Antibody Fv design against an Actinomycetes N-acetyltransferase

The target was an N-acetyltransferase from Actinomycetes: MRVKRLGEDDWRQLRDIRLRSLTEDHPVLASLEREQGFKESHWRMRLRGSPWFVATHNRRTVGLMSVIQEPGTPADERHVVGLWVAPEMRGKGVGESLLGAAADEALSDGAVRLTSWLLDGDHPAQDVLEAAGFTPSGVRMPVPRDRSLTEERWTRELGA

The starting Fv, with heavy and light chains each numbered sequentially: VH: QVQLLQSGAELVRPGSSVKISCKASGYSFTVYAIHWVKQRPGQGLEWIGQIYPKNGKTHYNGNFRDKATLTADKSSSTAYMHLSSLTSEDSAVYFCARLNTYDEGRGYWGQGTLVTVSA VL: DIQMTQSPASLSVSVGETVTITCRASENIKGRLIWYQQKQGKSPQLLVYAFFNLGDGVPSRFSGSGSGTQYSLKINSLQSEDFGSYYCQHYYSSPSTFGAGTKLEIK

Predicted complex (target, then binder):
């Protein structure tokens, strides 16, 4: 199992794993229907706009994550989005390895803190965040795409 | 739903001051900065500054550093902008805004507060 | 501070034409740019955000593009409801400055 950062010419790999992640998990955090309509140029723009990482095992893509500068947050913070691990590879350290790459990228970009939203009741995702050194902030809000659900902001201090 | 609700219009004299409020609801007030924007009649948008409600840290456009003071009250989820030493150049509509996040497809702007400075 | 140079300042066009509005940043802003539409007397409305995603309810005739210091908003097959003012804003650093705006008038 290996984690790598995608280049712009890897847009098909990004598209395929991203759409799989939205198909196989709850689409409450992003719309499968909206992203199915994206063209090559849109996927390439995503790769230009933020670093995307994949995990590969036996030449198959089995995990995905990106780390972004979130609008309206401190400039020394980076935010984890799109974290997904294929069901067949869960519990094998893939999520933790992806979050390690996010931390390395954030540090190289001058950040001192990572953040992520955790959906209430997603205990597997909680376990991965805890193993990667994240702690709950206590800050909770409705999920924008489904306000009947609640998410909590989790944080990890970097640089220790 | 996320909402930013601003205080009402102000008619004030030159040399006075005004305090505009921006009450946030529908999200956690401390996570995201509140931005303040000026728009004179027929003119473009001018960024005044921002405040991070969690710790009160501010950043200002240099043109507004001696004009505007931004504060936030976490307990009431309300941001404030104080404008001092008012002149006719300060007559404008003032907006508060919270930028959209990765997961949001709309921005959040207050309705605007008209300030008229008149003798 | 990062300066945003928006062009053109105004444009008079006919329904059905294709329009391109540009913003040039004084430094690389790495795609951290938002486009707004503003109707007379209203608050600005989100058009394009975060790496060229369309805002909710924004028609597919709108699109964003660019990288580095050069960014564009394109409107294909202009409709009468598209008149108004258009602004870009970066959020790469503080201050989060705006372009000066483009007033789009229907001929």
């Amino acid at each position: 199992m290996r984690v790598k950062r995608l280049g712009e010419d890897d847009w098909r790999q990004l598209r395929d794993i991203r759409l799989r992640s939205l198909t196989e998990d709850h689409p409450v955090l992003a719309s499968l229907e909206r992203e199915q309509g994206f063209k090559e140029s849109h996927w390439r723009m995503r790769l230009r706009g933020s670093p995307w990482f994949v995990a590969t095992h036996n030449r198959r893509t089995v995990g995905l994550m990106s780390v972004i500068q979130e609008p309206g947050t401190p400039a020394d913070e980076r935010h984890v989005v799109g974290l997904w691990v294929a069901p067949e590879m869960r519990g094998k350290g893939v999520g933790e390895s992806l979050l390690g790459a996010a931390a390395d990228e954030a540090l190289s970009d001058g950040a001192v803190r990572l953040t992520s939203w955790l959906l209430d009741g997603d205990h597997p995702a909680q376990d991965v965040l805890e193993a990667a050194g994240f702690t709950p902030s206590g800050v909770r809000m409705p999920v924008p795409r489904d306000r009947s659900l609640t998410e909590e902001r989790w944080t990890r201090e970097l640089g220790a | 739903q996320v909402q930013l609700l601003q205080s009402g219009a102000e008619l004030v004299r030159p040399g006075s001051s005004v305090k505009i409020s921006c009450k946030a609801s529908g999200y956690s007030f401390t996570v995201y900065a509140i931005h303040w924007v000026k728009q004179r009649p027929g003119q473009g948008l001018e960024w005044i500054g921002q405040i991070y409600p969690k710790n009160g840290k501010t950043h200002y456009n240099g043109n507004f550093r001696d004009k505007a003071t931004l504060t936030a009250d976490k307990s009431s989820s309300t941001a404030y902008m104080h404008l001092s030493s008012l002149t006719s150049e300060d007559s404008a509509v003032y907006f508060c805004a919270r930028l959209n996040t990765y997961d949001e497809g709309r921005g959040y702007w207050g309705q605007g507060t008209l300030v008229t400075v008149s003798a | 501070d990062i300066q945003m140079t928006q062009s053109p300042a105004s444009l008079s066009v006919s329904v059905g034409e294709t329009v391109t509005i540009t913003c040039r940043a004084s430094e690389n802003i790495k795609g951290r740019l938002i486009w707004y539409q503003q109707k007379q007397g209203k608050s600005p409305q989100l058009l394009v955000y975060a790496f060229f995603n369309l805002g909710d309810g924004v028609p597919s005739r709108f699109s964003g593009s660019g990288s580095g210091t050069q960014y564009s908003l394109k409107i294909n097959s202009l409709q009468s409801e598209d008149f108004g003012s258009y602004y870009c804003q970066h959020y790469y650093s503080s201050p989060s400055t705006f372009g000066a705006g483009t007033k789009l008038e229907i001929k």

All structures and effects on binding described here were computed, not measured in experiments.

(1) The first candidate changed heavy tyrosine 32 to aspartate in the starting design, which served as the template. This CDR-H1 tyrosine had hydrogen-bonded to target Glu70 and rested against Glu70 and Thr73. With the substitution, the binder was predicted to bind far less avidly. The aspartate could not be placed reliably, but it probably suffered from bringing a negative charge near target Glu70 while giving up the ring's packing. The template was kept.

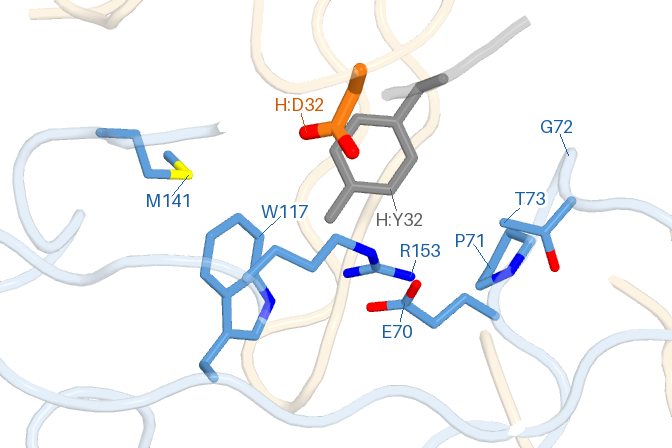
Heavy tyrosine 32 to aspartate, with the old side chain in gray, the new one in orange, and target residues including Glu70, Thr73 and Trp117 in blue. Only one of the repeated predictions is pictured each time, with dashes for its possible hydrogen bonds; the text goes by what most predictions agree on, which may be fewer bonds.

(2) Heavy tyrosine 52 to phenylalanine was paired with light phenylalanine 51 to arginine. The tyrosine had lain against target Thr73 and Pro74, hydrogen-bonding to the Thr73 backbone, while light Phe51 had covered target Gly49 and Ser50. Next to the template, this candidate was modelled as binding much worse. Heavy Phe52 kept the packing without the hydrogen bond, and light Arg51 touched only target Gly49. Losing the hydroxyl or replacing a ring with a charge could each have been responsible, and neither substitution was kept.

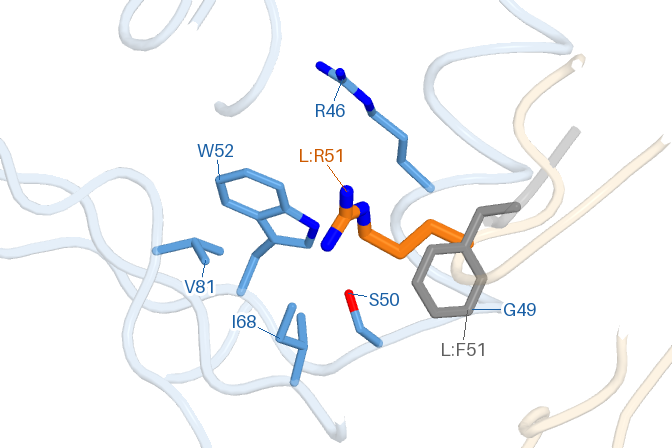
Light phenylalanine 51 to arginine, with target Arg46, Gly49 and Ser50.

(3) Heavy tyrosine 52 to threonine, made alone, replaced the same CDR-H2 ring on target Thr73 and Pro74. After this substitution, the predicted affinity was far lower. Threonine made no lasting contact, and heavy Tyr32 lost its hold on target Glu70 and met Trp117 instead. The contacts gained nearby apparently did not make up for those given away, and the template stood.

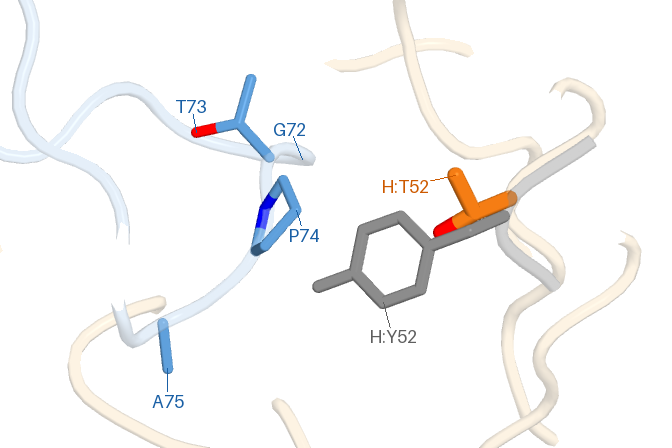
Heavy tyrosine 52 to threonine, beside target Gly72, Thr73, Pro74 and Ala75.

(4) Heavy serine 28 to threonine came with light tyrosine 49 to lysine. The serine had only grazed target Val139, Arg140 and Met141, and the tyrosine, a framework residue, had brushed target Arg34. With both made, binding was expected to be much poorer. Heavy Thr28 leaned on target Val139, light Lys49 found no stable partner, and the binder shifted on the target. The slight original contacts did not explain so large a loss. Both substitutions were dropped.

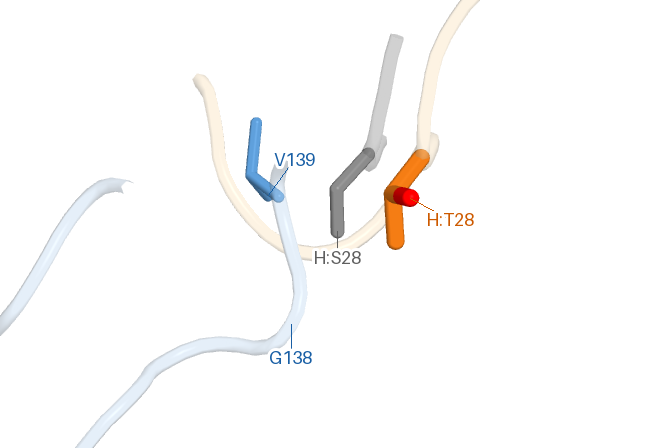
Heavy serine 28 to threonine near target Gly138 and Val139, with the old binder laid onto the new pose.

(5) Heavy serine 28 to alanine was combined with light tyrosine 92 to lysine. The serine had sat at the edge of target Val139 to Met141, and the CDR-L3 tyrosine had hydrogen-bonded through its backbone to target Gln69. Taken together, the substitutions appeared to favor binding in the model. Heavy Ala28 settled against target Met141, heavy Val31 gained contact with target Val139, and light Lys92 preserved the backbone bond. A small nonpolar side chain plausibly suited this hydrophobic patch, although the lysine's share could not be separated. This candidate became the template.

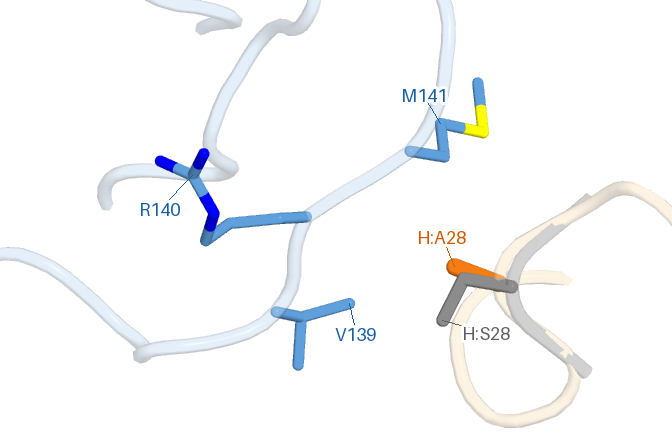
Heavy serine 28 to alanine, with target Val139, Arg140 and Met141.

(6) Heavy aspartate 103 to phenylalanine was paired with light phenylalanine 51 to leucine. The CDR-H3 aspartate had made a backbone hydrogen bond to target Arg145, and light Phe51 had rested on target Arg46 and Gly49. With this pair, the binder was predicted to bind less avidly. Heavy Phe103 kept the backbone bond and reached target Arg18, Trp52 and Val81, whereas light Leu51 retained only Gly49. The lost light-chain ring or a poor fit of the new heavy-chain ring may have outweighed the added packing. The template was unchanged.

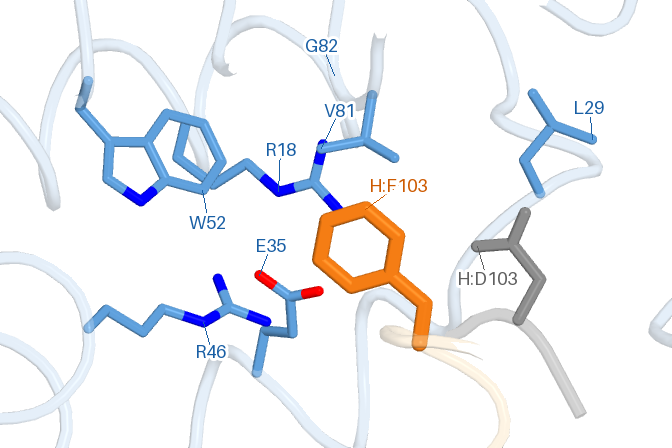
Heavy aspartate 103 to phenylalanine, among target residues including Arg18, Trp52 and Val81.

(7) This candidate carried light phenylalanine 52 to histidine and light tyrosine 91 to glutamine. The old rings had touched target Met45 and Pro71, respectively. Next to the template, it was modelled as binding about equally well. Light His52 spread across target His42, Met45 and Arg46, but light Gln91 had no consistent contact, and light Lys92 lost its bond to target Gln69. Gains on the target's helix may have balanced losses on its loop. Neither substitution was carried forward.

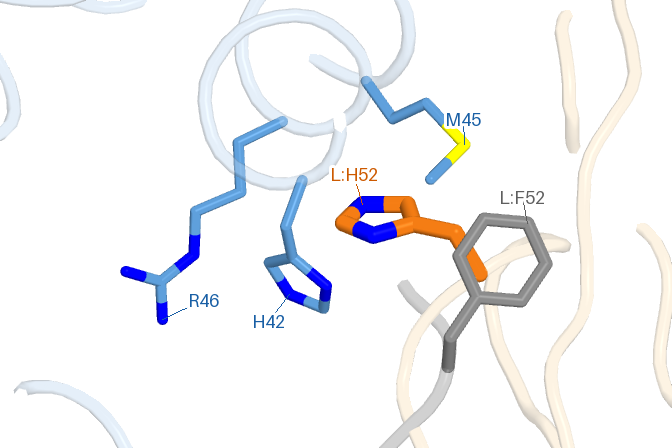
Light phenylalanine 52 to histidine, with target His42, Met45 and Arg46.

(8) Heavy alanine 28 to phenylalanine came with light lysine 92 to histidine. The alanine had touched target Met141, and the lysine's backbone had bonded to target Gln69. After these substitutions, the computed affinity was lower. Heavy Phe28 covered target Val139 and Met141 and light His92 kept the backbone bond, but heavy Val31 parted from target Trp117. The bulky ring may have unsettled CDR-H1, though the histidine could also have contributed. The template was retained.

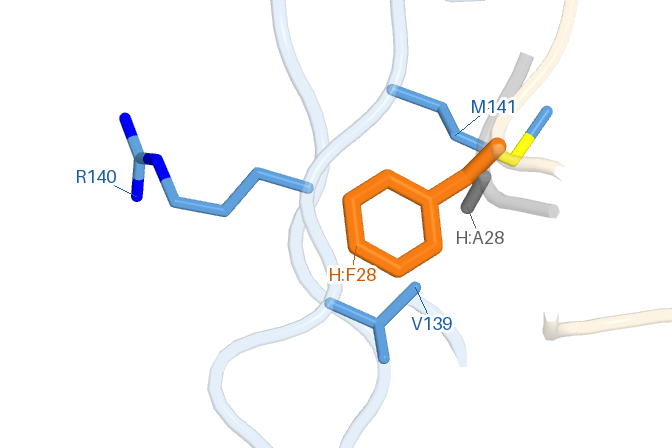
Heavy alanine 28 to phenylalanine, beside target Val139, Arg140 and Met141.

(9) Heavy tyrosine 32 to arginine was combined with light leucine 54 to histidine. In this template, the tyrosine had hydrogen-bonded to target Glu70 and Trp117 and lain against Glu70 and Thr73, while the leucine's backbone had bonded to target Arg34. With both made, binding was expected to be poorer. Heavy Arg32 formed a salt bridge with target Glu70 but also approached the positive Arg153, and heavy Val31 and Ala33 lost packing. Light His54 scarcely reached target Arg34. Repulsion and lost contacts probably outweighed the salt bridge, and the pair was discarded.

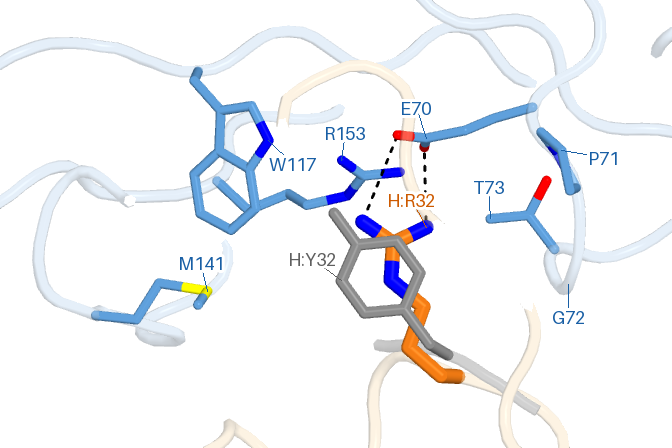
Heavy tyrosine 32 to arginine, with target Glu70, Thr73, Trp117 and Arg153.

(10) Heavy tyrosine 102 to methionine was paired with light lysine 92 to leucine. The tyrosine had hydrogen-bonded to target Arg46 and sat on Ile68 and Val81, and the lysine had its backbone bond to target Gln69. Taken together, the substitutions appeared roughly neutral for predicted binding. Heavy Met102 touched only target Ile68, heavy Thr101 picked up target Glu70, and light Leu92 kept the backbone bond. Methionine seemed an adequate nonpolar stand-in in this pairing, but the template stayed as it was.

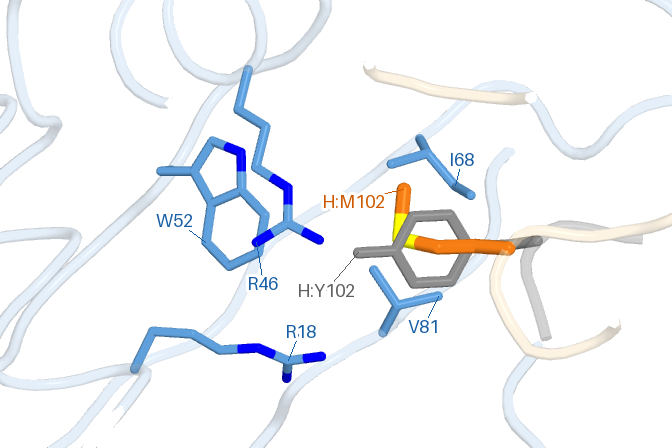
Heavy tyrosine 102 to methionine, with target Arg46, Ile68 and Val81.

(11) Heavy tyrosine 27 to phenylalanine came with light leucine 54 to phenylalanine. The tyrosine had skimmed target Met141, and the leucine had bonded through its backbone to target Arg34. With these substitutions, the binder was predicted to bind less avidly. Both new residues reproduced the old contacts, so the cause was unclear. Elsewhere, heavy Leu99 gained target Gly72 and heavy Val31 lost target Trp117, perhaps reflecting small loop movements. Neither substitution was kept.

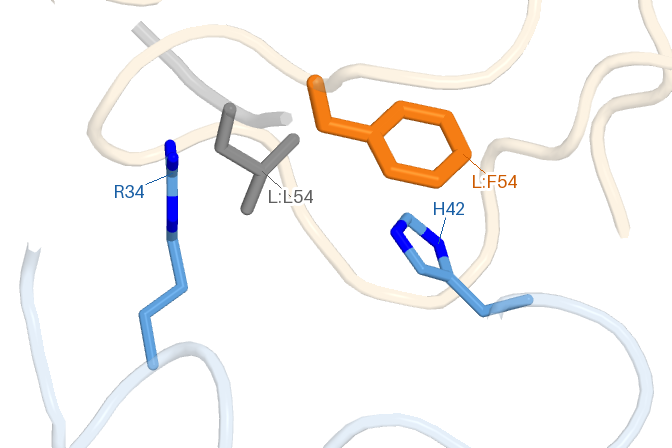
Light leucine 54 to phenylalanine, with target Arg34 and His42.

(12) Heavy tyrosine 102 to leucine and heavy glutamate 104 to tyrosine were made together in CDR-H3. Tyr102 had bonded to target Arg46 and touched Ile68 and Val81, while heavy Glu104 had lain against target Pro144. Next to the template, the candidate was modelled as binding worse. Heavy Leu102 kept the nonpolar contacts without the hydrogen bond, and heavy Tyr104 met target Leu29, Ala30 and Arg145. Methionine had lost the same bond without an evident penalty, so leucine's branched shape or the new ring seemed the likelier cause. The template stood.

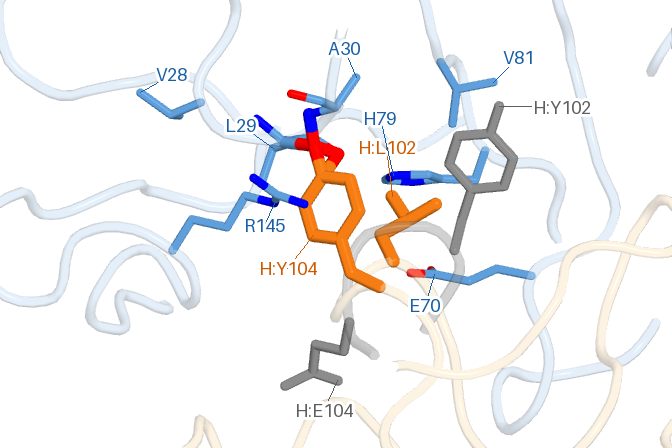
Heavy tyrosine 102 to leucine and glutamate 104 to tyrosine, with target Leu29, Ala30, Val81 and Arg145.

(13) Heavy aspartate 103 to arginine replaced a residue whose only contact had been a backbone hydrogen bond to target Arg145. After this substitution, the predicted affinity was higher. The arginine stretched along target Leu29, Trp117 and Pro144 and formed a salt bridge with Glu151. Heavy Tyr102 gained a backbone bond to target Glu70 as heavy Tyr32 lost its own bond there, and light Phe51 and Phe52 added contacts with target Met45 and Arg46. Arginine probably suited the site because its long stem could pack while its tip reached an acid that would repel aspartate. This candidate became the template.

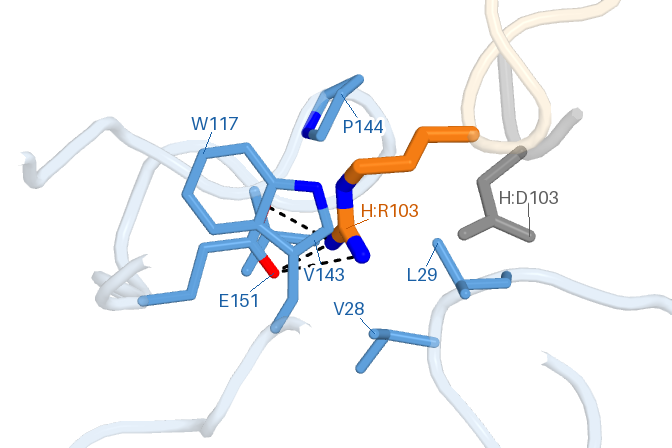
Heavy aspartate 103 to arginine, with target Leu29, Trp117, Pro144 and Glu151.

(14) Heavy tyrosine 32 to phenylalanine removed the hydroxyl from a ring that by then touched only target Thr73. With this substitution made, binding was expected to be comparable. Phenylalanine held the same contact, suggesting that the hydroxyl mattered little once its bond to target Glu70 was gone. The template kept its tyrosine.

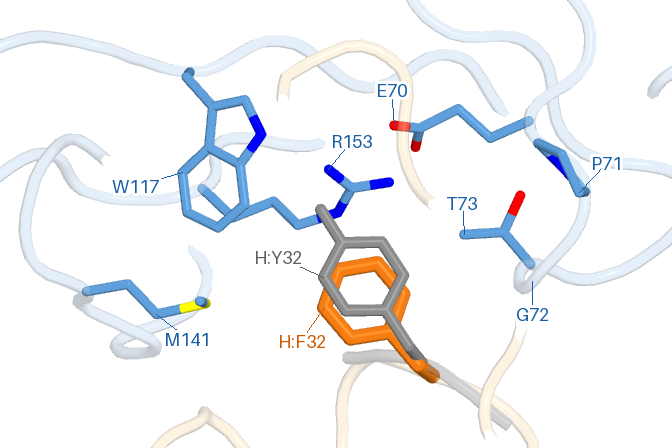
Heavy tyrosine 32 to phenylalanine, beside target Glu70, Gly72 and Thr73.

(15) Heavy alanine 28 to proline was combined with heavy tyrosine 52 to glycine. The alanine had touched target Met141, and the tyrosine had rested on target Thr73 and Pro74 and bonded to the Thr73 backbone. Taken together, the substitutions appeared to favor binding in the model. Heavy Pro28 contacted both target Val139 and Met141. Heavy Gly52 hardly reached target Pro74, but heavy Ala33 met target Thr73, and heavy His35 and Gln50 hydrogen-bonded to the backbones of target Pro71 and Ala75. A few contacts were lost, including the bond from light Lys92 to target Gln69. Removing the side chain entirely may have let the target loop settle closer in a way threonine had not, although the proline and the different template prevented firm attribution. Both substitutions were kept.

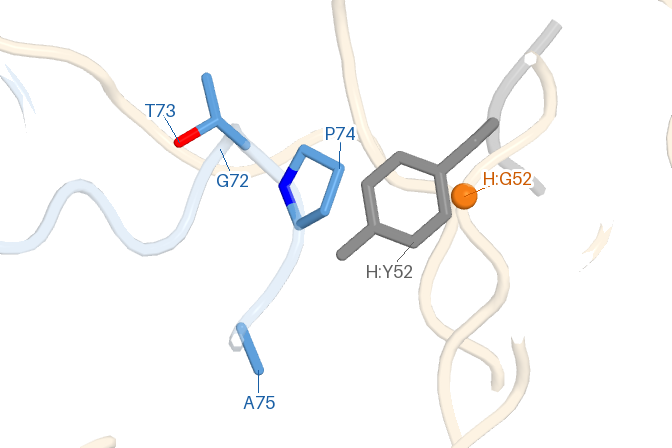
Heavy tyrosine 52 to glycine, with target Gly72, Thr73, Pro74 and Ala75.

Candidate 15 was the best design overall and was predicted to bind far better than the starting Fv. It differed from the start by heavy serine 28 to proline, heavy tyrosine 52 to glycine, heavy aspartate 103 to arginine and light tyrosine 92 to lysine.

The final sequence: VH: QVQLLQSGAELVRPGSSVKISCKASGYPFTVYAIHWVKQRPGQGLEWIGQIGPKNGKTHYNGNFRDKATLTADKSSSTAYMHLSSLTSEDSAVYFCARLNTYREGRGYWGQGTLVTVSA VL: DIQMTQSPASLSVSVGETVTITCRASENIKGRLIWYQQKQGKSPQLLVYAFFNLGDGVPSRFSGSGSGTQYSLKINSLQSEDFGSYYCQHYKSSPSTFGAGTKLEIK

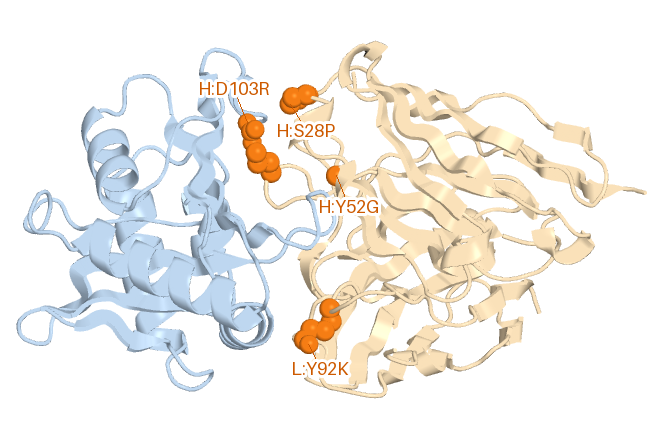
The whole final complex, with the target in pale blue, the binder in pale orange, and side chains that differ from the start as orange spheres.

The predictions favored a binder that closely enclosed the target loop from Gln69 to Asp76. Heavy Ala33, His35, Gln50 and Asn100 hydrogen-bonded to its backbone, while heavy Leu99, light Ile34 and light Tyr91 surrounded target Pro71. Around this core, light Phe51 and Phe52 lay on the target helix from His42 to Gly49, and heavy Tyr102 covered target Ile68 and Val81. Salt bridges joined heavy Lys57 to target Asp76, and light Lys30 and Arg32 to target Asp109.

The clearest predicted preference, and the only gain isolated by a single substitution, was for a long, positive side chain at heavy 103 that reached target Glu151. The models also favored an uncharged aromatic ring at heavy 32. On the weaker evidence of paired substitutions, they favored a compact nonpolar residue at heavy 28 and glycine at heavy 52, and tolerated methionine at heavy 102. They disfavored aspartate at heavy 32 and threonine at heavy 52. Pairs that put arginine at heavy 32 or threonine or phenylalanine at heavy 28, or that replaced light Tyr49, Phe51 or Leu54, were also predicted to bind worse, even when they added contacts.